A tyrosine on a strand, with a helix nearby, marks the site explored here on the DUF2794 domain-containing protein from Pseudomonadota. The binder is a 118-residue nanobody. Every structure and every change in binding described here is computed, not measured.

Target: MSLSEDTDPSEQRAAARPAASNAQLSRVTFNRLELHRILNLYGRMVAEGEWRDYAIDFLRDRAVFSVFRRASEVPIYRIEKDPRLARKQGMYSVISATGLILRRGHELERVLLVIDRKLAVV

Starting binder: EVQLVESGGGLVQPGGSLRLSCAASGFTFEDYIMSWVRQAPGKGLEWIGRIFLAGITDYNPSLKSLVTISRDNSKNTLYLQMNSLRAEDTATYYCARHALTTPSMDYWGQGTTVTVSS

In silico complex, binder last:
Amino acid sequence: MSLSEDTDPSEQRAAARPAASNAQLSRVTFNRLELHRILNLYGRMVAEGEWRDYAIDFLRDRAVFSVFRRASEVPIYRIEKDPRLARKQGMYSVISATGLILRRGHELERVLLVIDRKLAVV
Amino acid sequence: EVQLVESGGGLVQPGGSLRLSCAASGFTFEDYIMSWVRQAPGKGLEWIGRIFLAGITDYNPSLKSLVTISRDNSKNTLYLQMNSLRAEDTATYYCARHALTTPSMDYWGQGTTVTVSS
């Protein structure tokens, strides 16, 4: 039981239940399989010395996995899931530090190849 | 409740090897990134490395050649293999679970003590 409901103070205590304002409970997440795929890629890239840190944000309109190369506030890549695009160019994307969409598509595994492909060359 | 219990510590001679274990319970072990961290007497915490869901590892560069982290998801157990031990490796060794959405560590074991006598 577990989702909670307030705007400011409900973020802190509410994200629980079923009911609350639908807008406040409606967050886009990565599911278990998506997280496994993203975190396994992240682990390989960290082991290669290319990536250092990450953060995950679950927002109302998208989920974002941000990747950092160094002790820096600016992500070098963002991996995004945006369900609003599921019936268009696809809900998954990889975005560069400059904001360039490197790849978008319907299948997370294929979209991730744009940055995973680098490991195969080494 | 989340529990992490380290074992396998003890006295070892310089140049020796030792394998530590961390028994996990109270959560779905296979879904979490896990770390080993150590603290030498009178010193701060030193991160040793972490292991991802499918077994990929990431090590502190200064320790990379001396340690191997592995996991057995069927036994809910995390391992730390240490080789070529030196007096400076004397420390309390902790296993820790990473939070789901950040690389921070949210649960820690009680630690197991390793002493390398010169």
């Amino acid at each position: 039981m577990s989702l909670s409901e307030d705007t400011d103070p409900s973020e802190q205590r509410a994200a629980a239940r079923p009911a609350a304002s639908n807008a406040q409970l409606s967050r886009v997440t990565f599911n278990r399989l998506e997280l496994h795929r993203i975190l396994n890629l992240y682990g390989r890239m960290v082991a290669e010395g290319e990536w250092r840190d990450y953060a995950i944000d679950f927002l109302r309109d998208r989920a974002v996995f941000s990747v950092f190369r160094r002790a820096s506030e600016v992500p070098i890549y963002r991996i995004e899931k945006d369900p609003r695009l599921a019936r268009k160019q696809g809900m998954y994307s990889v975005i560069s530090a400059t904001g360039l969409i490197l790849r978008r598509g319907h299948e997370l595994e294929r979209v991730l190849l744009v940055i995973d492909r680098k490991l195969a060359v080494v | 409740e989340v529990q992490l219990v380290e074992s396998g510590g003890g006295l070892v001679q310089p140049g020796g090897s030792l394998r530590l274990s961390c028994a996990a319970s109270g959560f779905t072990f296979e879904d979490y990134i896990m770390s080993w961290v150590r603290q030498a007497p009178g010193k701060g915490l030193e991160w040793i490395g972490r292991i991802f869901l499918a077994g990929i590892t990431d090590y502190n560069p200064s320790l990379k050649s001396l340690v191997t982290i592995s996991r057995d998801n069927s036994k809910n157990t995390l391992y730390l293999q240490m080789n070529s031990l030196r007096a400076e490796d004397t420390a309390t060794y902790y296993c820790a679970r990473h939070a789901l959405t950040t690389p921070s560590m949210d649960y820690w074991g009680q630690g197991t003590t390793v002493t390398v006598s010169s």

Numbering runs sequentially along each chain and follows no antibody scheme. Each variant is made from and compared with the reference, the best design so far.

Problem: Does Leu53Gly impair binding to the target?

Solution: Yes, predicted binding is impaired. The edit removes a hydrophobic side chain from CDR2, but neither design docks convincingly, so contacts cannot explain the loss. The starting binder remains the reference.

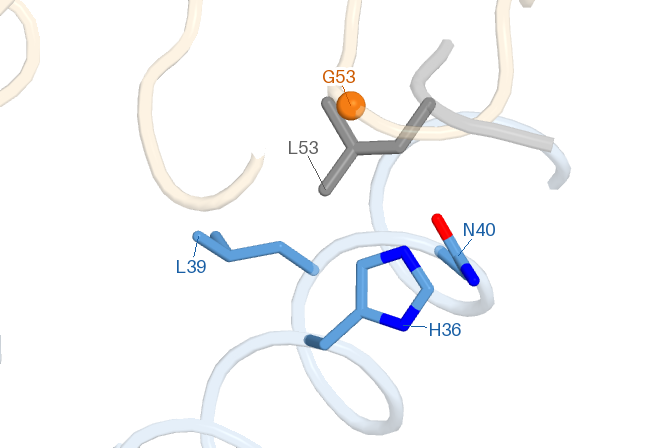
Leu53Gly, with the old side chain in gray, the new residue in orange, and target His36, Leu39 and Asn40 in blue. The close-ups each come from a single predicted structure, whose polar contacts are dashed; only those that persist from model to model count as bonds in the text.

Problem: If the binder carries Ile33Pro and Phe52Tyr, does binding get stronger?

Solution: No, it is predicted to weaken. Proline constrains the CDR1 backbone, and tyrosine adds a hydroxyl in CDR2. Placement is uncertain before and after, and neither edit can be blamed alone. Both are dropped.

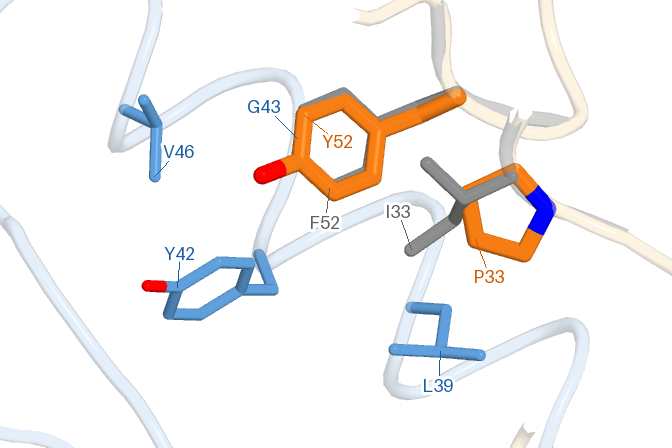
Ile33Pro and Phe52Tyr near target Leu39, Tyr42, Gly43 and Val46, with the old binder laid onto the new pose.

Problem: What happens to affinity when Thr102Asn is introduced?

Solution: Predicted affinity rises. The binder now takes a defined pose, with a backbone hydrogen bond between Asn102 in CDR3 and target Tyr54. That bond does not by itself explain why asparagine is preferred. The variant becomes the reference.

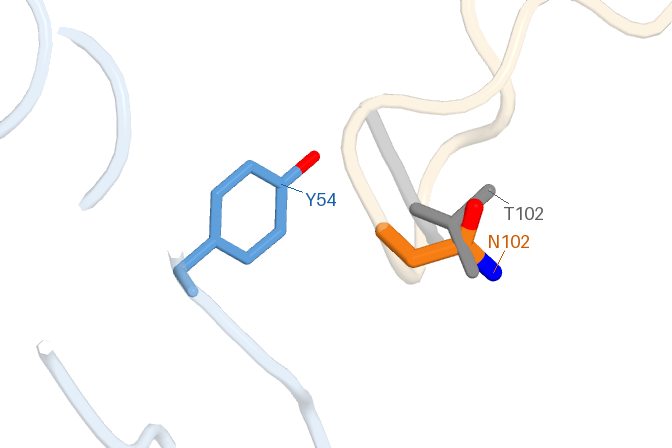
Thr102Asn beside target Tyr54.

Problem: Is binding lost with Thr101Gly?

Solution: Yes, modelled binding declines. Thr101 in CDR3 pairs backbone to backbone with target Ile56 and rests against both that residue and Phe58. With glycine the pose becomes uncertain, probably because packing is lost and the loop loosens. Threonine stays.

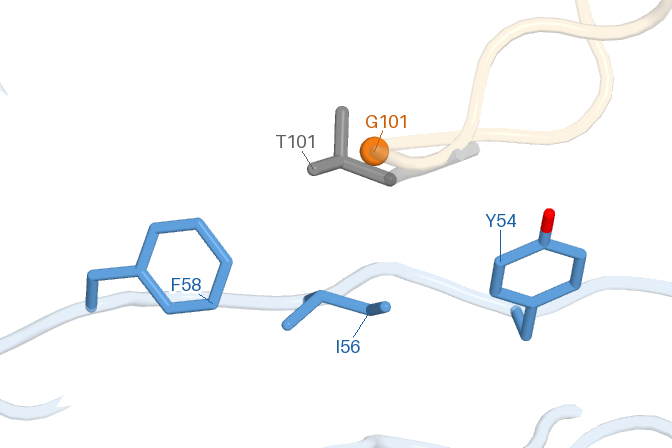
Thr101Gly laid onto the earlier pose, with target Tyr54, Ile56 and Phe58.

Problem: Is the Phe52Leu variant predicted to bind more strongly?

Solution: No, it is predicted to bind more weakly. Phe52 in CDR2 lies against Tyr42 and Gly43 of the target helix, while leucine yields no reliable placement. A flat ring may better cover the surface left open by the target's glycine. Phenylalanine stays.

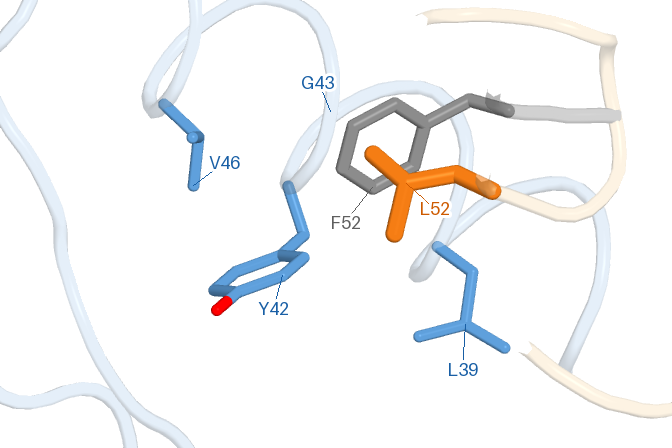
Phe52Leu with target Leu39, Tyr42, Gly43 and Val46.

Problem: What's the binding verdict on Thr28Asp together with Ala54Asp?

Solution: Favorable: stronger predicted binding. Position 28 in CDR1 only grazes target Arg32 either way. In CDR2, position 54 trades a backbone hydrogen bond to target Asn40 for packing against it. The binder shifts, bringing its Leu100 against target Leu35. Neither edit earns the credit alone, and both are kept.

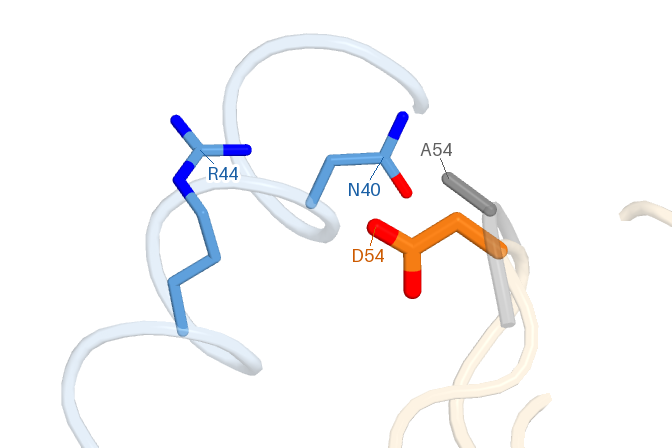
Ala54Asp with target Asn40 and Arg44.

Problem: Does Asp54Ser impair binding?

Solution: Yes, computed binding is impaired. Aspartate sits against target Asn40, which the shorter serine scarcely reaches. This suggests that the aspartate contributes in its own right, and it stays.

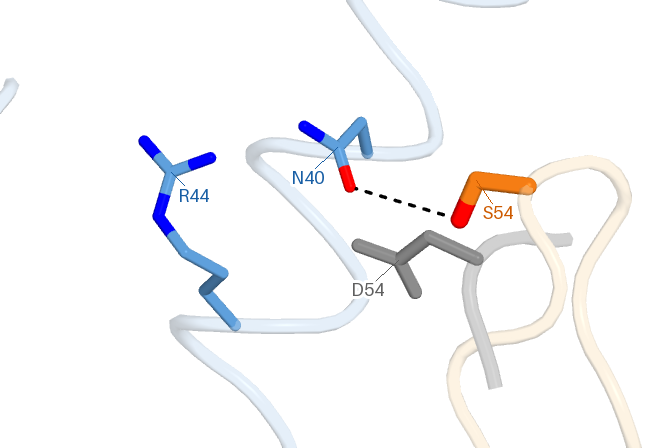
Asp54Ser with target Asn40 and Arg44.

Problem: If the binder carries Asp58Lys, does binding get stronger?

Solution: Yes, it is expected to strengthen. Both side chains at this CDR2 position contact target Val46, and binder Ile33 now meets target Tyr42. Lysine's long hydrocarbon stem may suit valine better than a carboxylate does, though the reversed charge could also matter. The edit is carried forward.

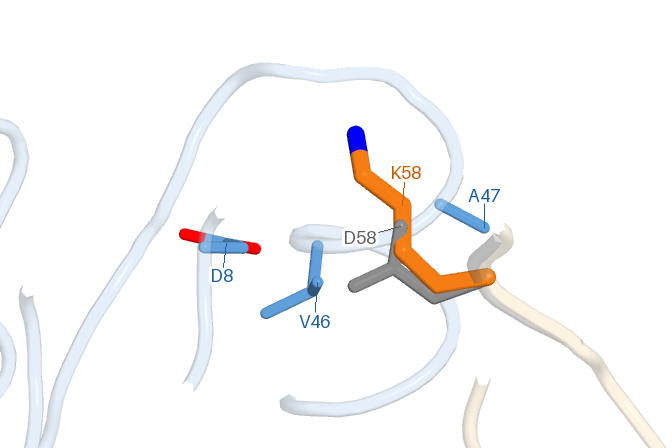
Asp58Lys near target Asp8, Val46 and Ala47, with the old binder laid onto the new pose.

Problem: What happens to affinity with Ser104Arg?

Solution: Modelled affinity rises. Ser104 in CDR3 makes no lasting contact, whereas arginine leans on target Ala14, so its greater reach plausibly helps. Arginine joins the reference.

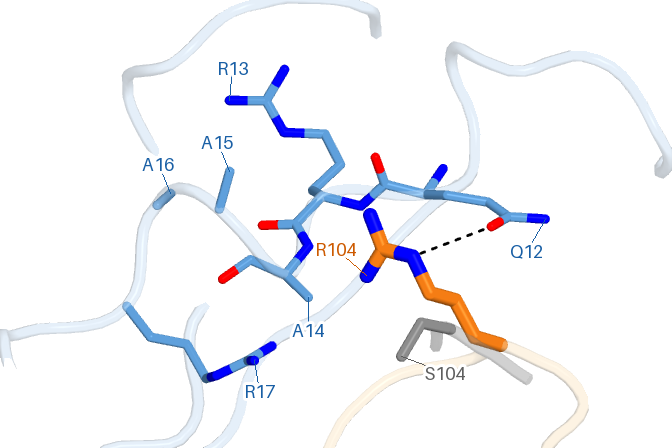
Ser104Arg beside the target stretch from Gln12 to Arg17.

Problem: Is binding lost with Asp31Leu?

Solution: No, it is predicted to be about the same. Asp31 in CDR1 forms a salt bridge with target Arg32 and a hydrogen bond to target His36. Leucine packs against both, which may offset the lost polar bonds. The reference keeps aspartate.

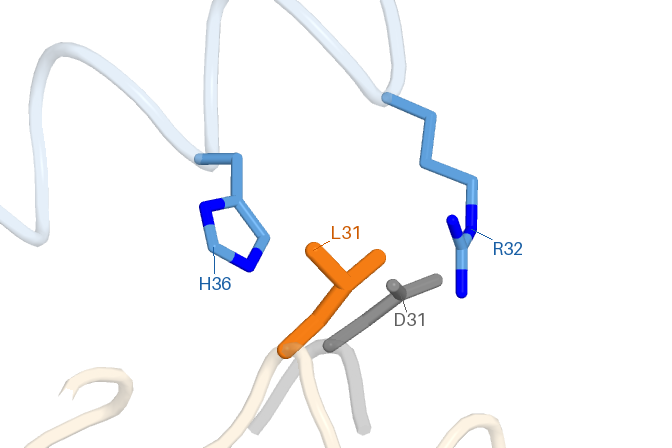
Asp31Leu with target Arg32 and His36.

Problem: Is the Thr101Tyr variant predicted to bind more strongly?

Solution: No, it is predicted to bind far more weakly. Tyrosine keeps the backbone bond to target Ile56 and the contact with Phe58, and reaches target Arg17, but no longer packs against Ile56. Since glycine also loses, a compact, branched side chain seems to fit this strand best. Threonine stays.

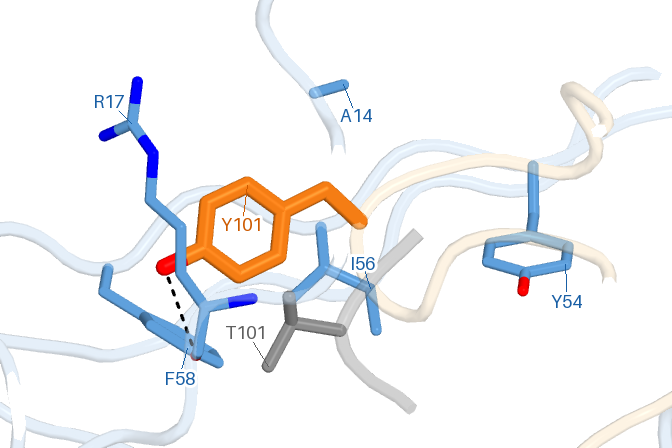
Thr101Tyr with target Ala14, Arg17, Tyr54, Ile56 and Phe58.

Problem: What's the binding verdict on Arg104Asn?

Solution: Unfavorable: much weaker predicted binding. The contact moves from target Ala14 to Ala15, which hardly explains so large a loss. Arginine outperforms both serine and asparagine, perhaps through length or charge, and is retained.

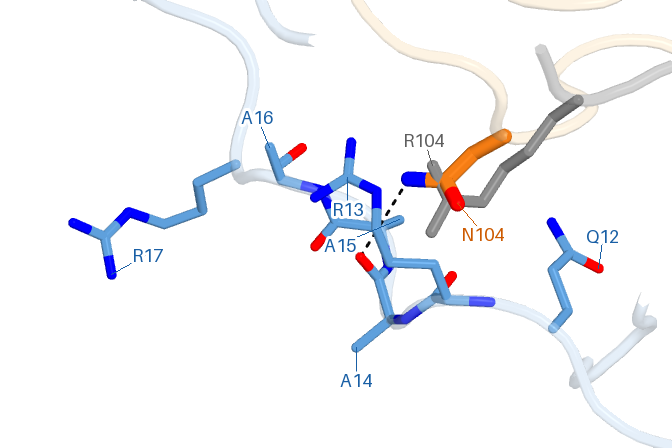
Arg104Asn beside the target stretch from Gln12 to Arg17.

Problem: Does Arg50Asn impair binding?

Solution: No, it improves predicted binding. Arg50 in CDR2 only brushes target Tyr42, and asparagine has no persistent partner. The pose shifts, and binder Ile33 loses its contact with Tyr42. These contacts do not explain the gain, though shedding a bulky, little-used charge may help. The variant becomes the reference.

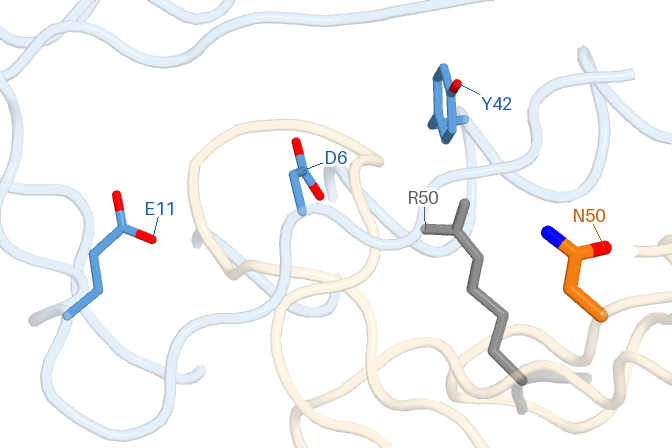
Arg50Asn with target Asp6, Glu11 and Tyr42.

Problem: If the binder carries Leu53Val, does binding get stronger?

Solution: No, it is expected to weaken sharply. Leu53 nestles against His36 and Leu39 on the target helix, and with valine no dependable pose emerges. Valine is also hydrophobic but shorter, so reach probably matters, consistent with the earlier loss for glycine. Leucine stays.

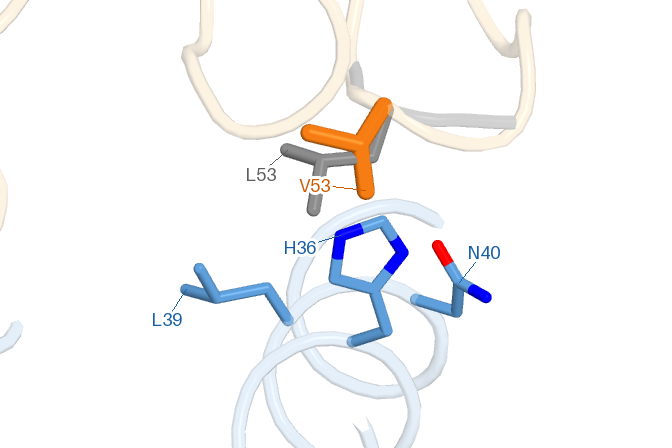
Leu53Val laid onto the earlier pose, with target His36, Leu39 and Asn40.

Problem: What happens to affinity when Asp54Leu is introduced?

Solution: Computed affinity falls steeply. Leucine still contacts target Asn40, but the binder moves: its Ile56 meets target Gly43, and its Asn102 loses the backbone bond to target Tyr54. With serine also losing, the carboxylate seems to suit this polar spot. Aspartate stays.

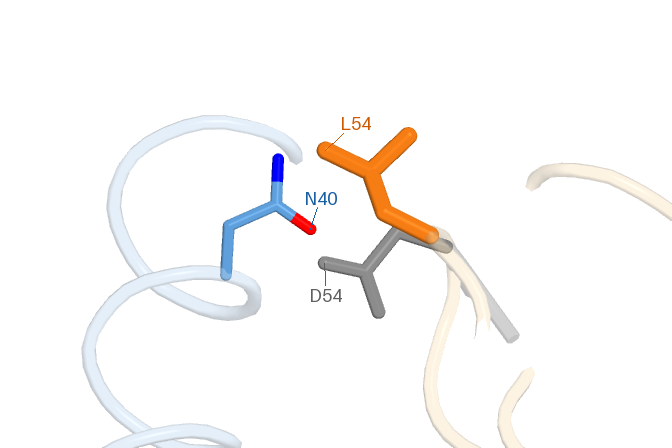
Asp54Leu beside target Asn40.

Problem: Is binding lost with Tyr107Thr?

Solution: No, modelled binding is essentially preserved, although the pose shifts. Neither residue at this CDR3 position holds a contact with the target, which likely explains the tolerance. The reference is unchanged.

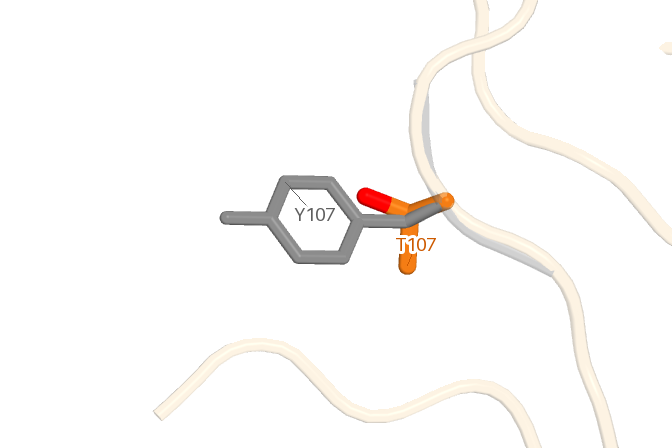
Tyr107Thr, with the old binder laid onto the new pose and no target residue close enough to draw.

Problem: Is the Leu100Met variant predicted to bind more strongly?

Solution: No, the prediction is weaker binding. Methionine keeps this CDR3 position's backbone bond to target Tyr54 but gives up its packing against target Leu35. The pose shifts, and binder Ala99 loses its own backbone bond to Tyr54. Branched leucine may seat the loop better than flexible methionine, and it stays.

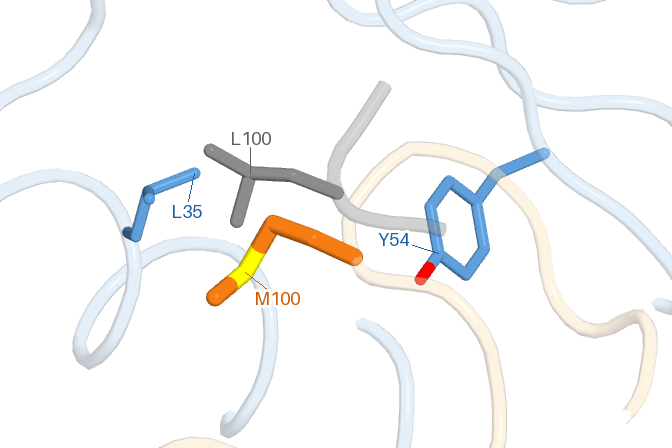
Leu100Met with target Leu35 and Tyr54.

The best design overall carries Thr28Asp, Arg50Asn, Ala54Asp, Asp58Lys, Thr102Asn and Ser104Arg. It is predicted to bind far better than the starting binder, through a confidently modelled interface.

Final binder: EVQLVESGGGLVQPGGSLRLSCAASGFDFEDYIMSWVRQAPGKGLEWIGNIFLDGITKYNPSLKSLVTISRDNSKNTLYLQMNSLRAEDTATYYCARHALTNPRMDYWGQGTTVTVSS

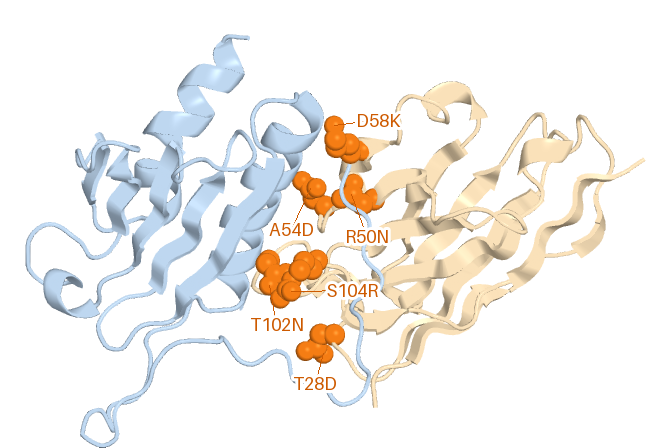
The final complex, with the target in pale blue, the binder in pale orange and the side chains that differ from the start as orange spheres.

The predictions favor a binder that engages both strand and helix. Along the strand, CDR3 positions 99, 100 and 102 make backbone hydrogen bonds to target Tyr54, and position 101 pairs with target Ile56. The preferred side chains are leucine at 100, compact threonine at 101, asparagine at 102 and long, positive arginine at 104.

Against the helix, the predictions favor a CDR2 with phenylalanine at 52 over target Tyr42, Gly43 and Val46, leucine at 53 reaching target His36 and Leu39, aspartate at 54 beside target Asn40, and lysine at 58 on target Val46. Asparagine does better than arginine at 50. In CDR1, Glu30 and Asp31 form salt bridges with target Arg32, although leucine serves about as well at 31.

The binder edits to avoid, on these predictions, are shrinking 52 or 53, replacing Asp54 with serine or leucine, putting methionine at 100, making 101 tiny or bulky, and using a short, neutral side chain at 104.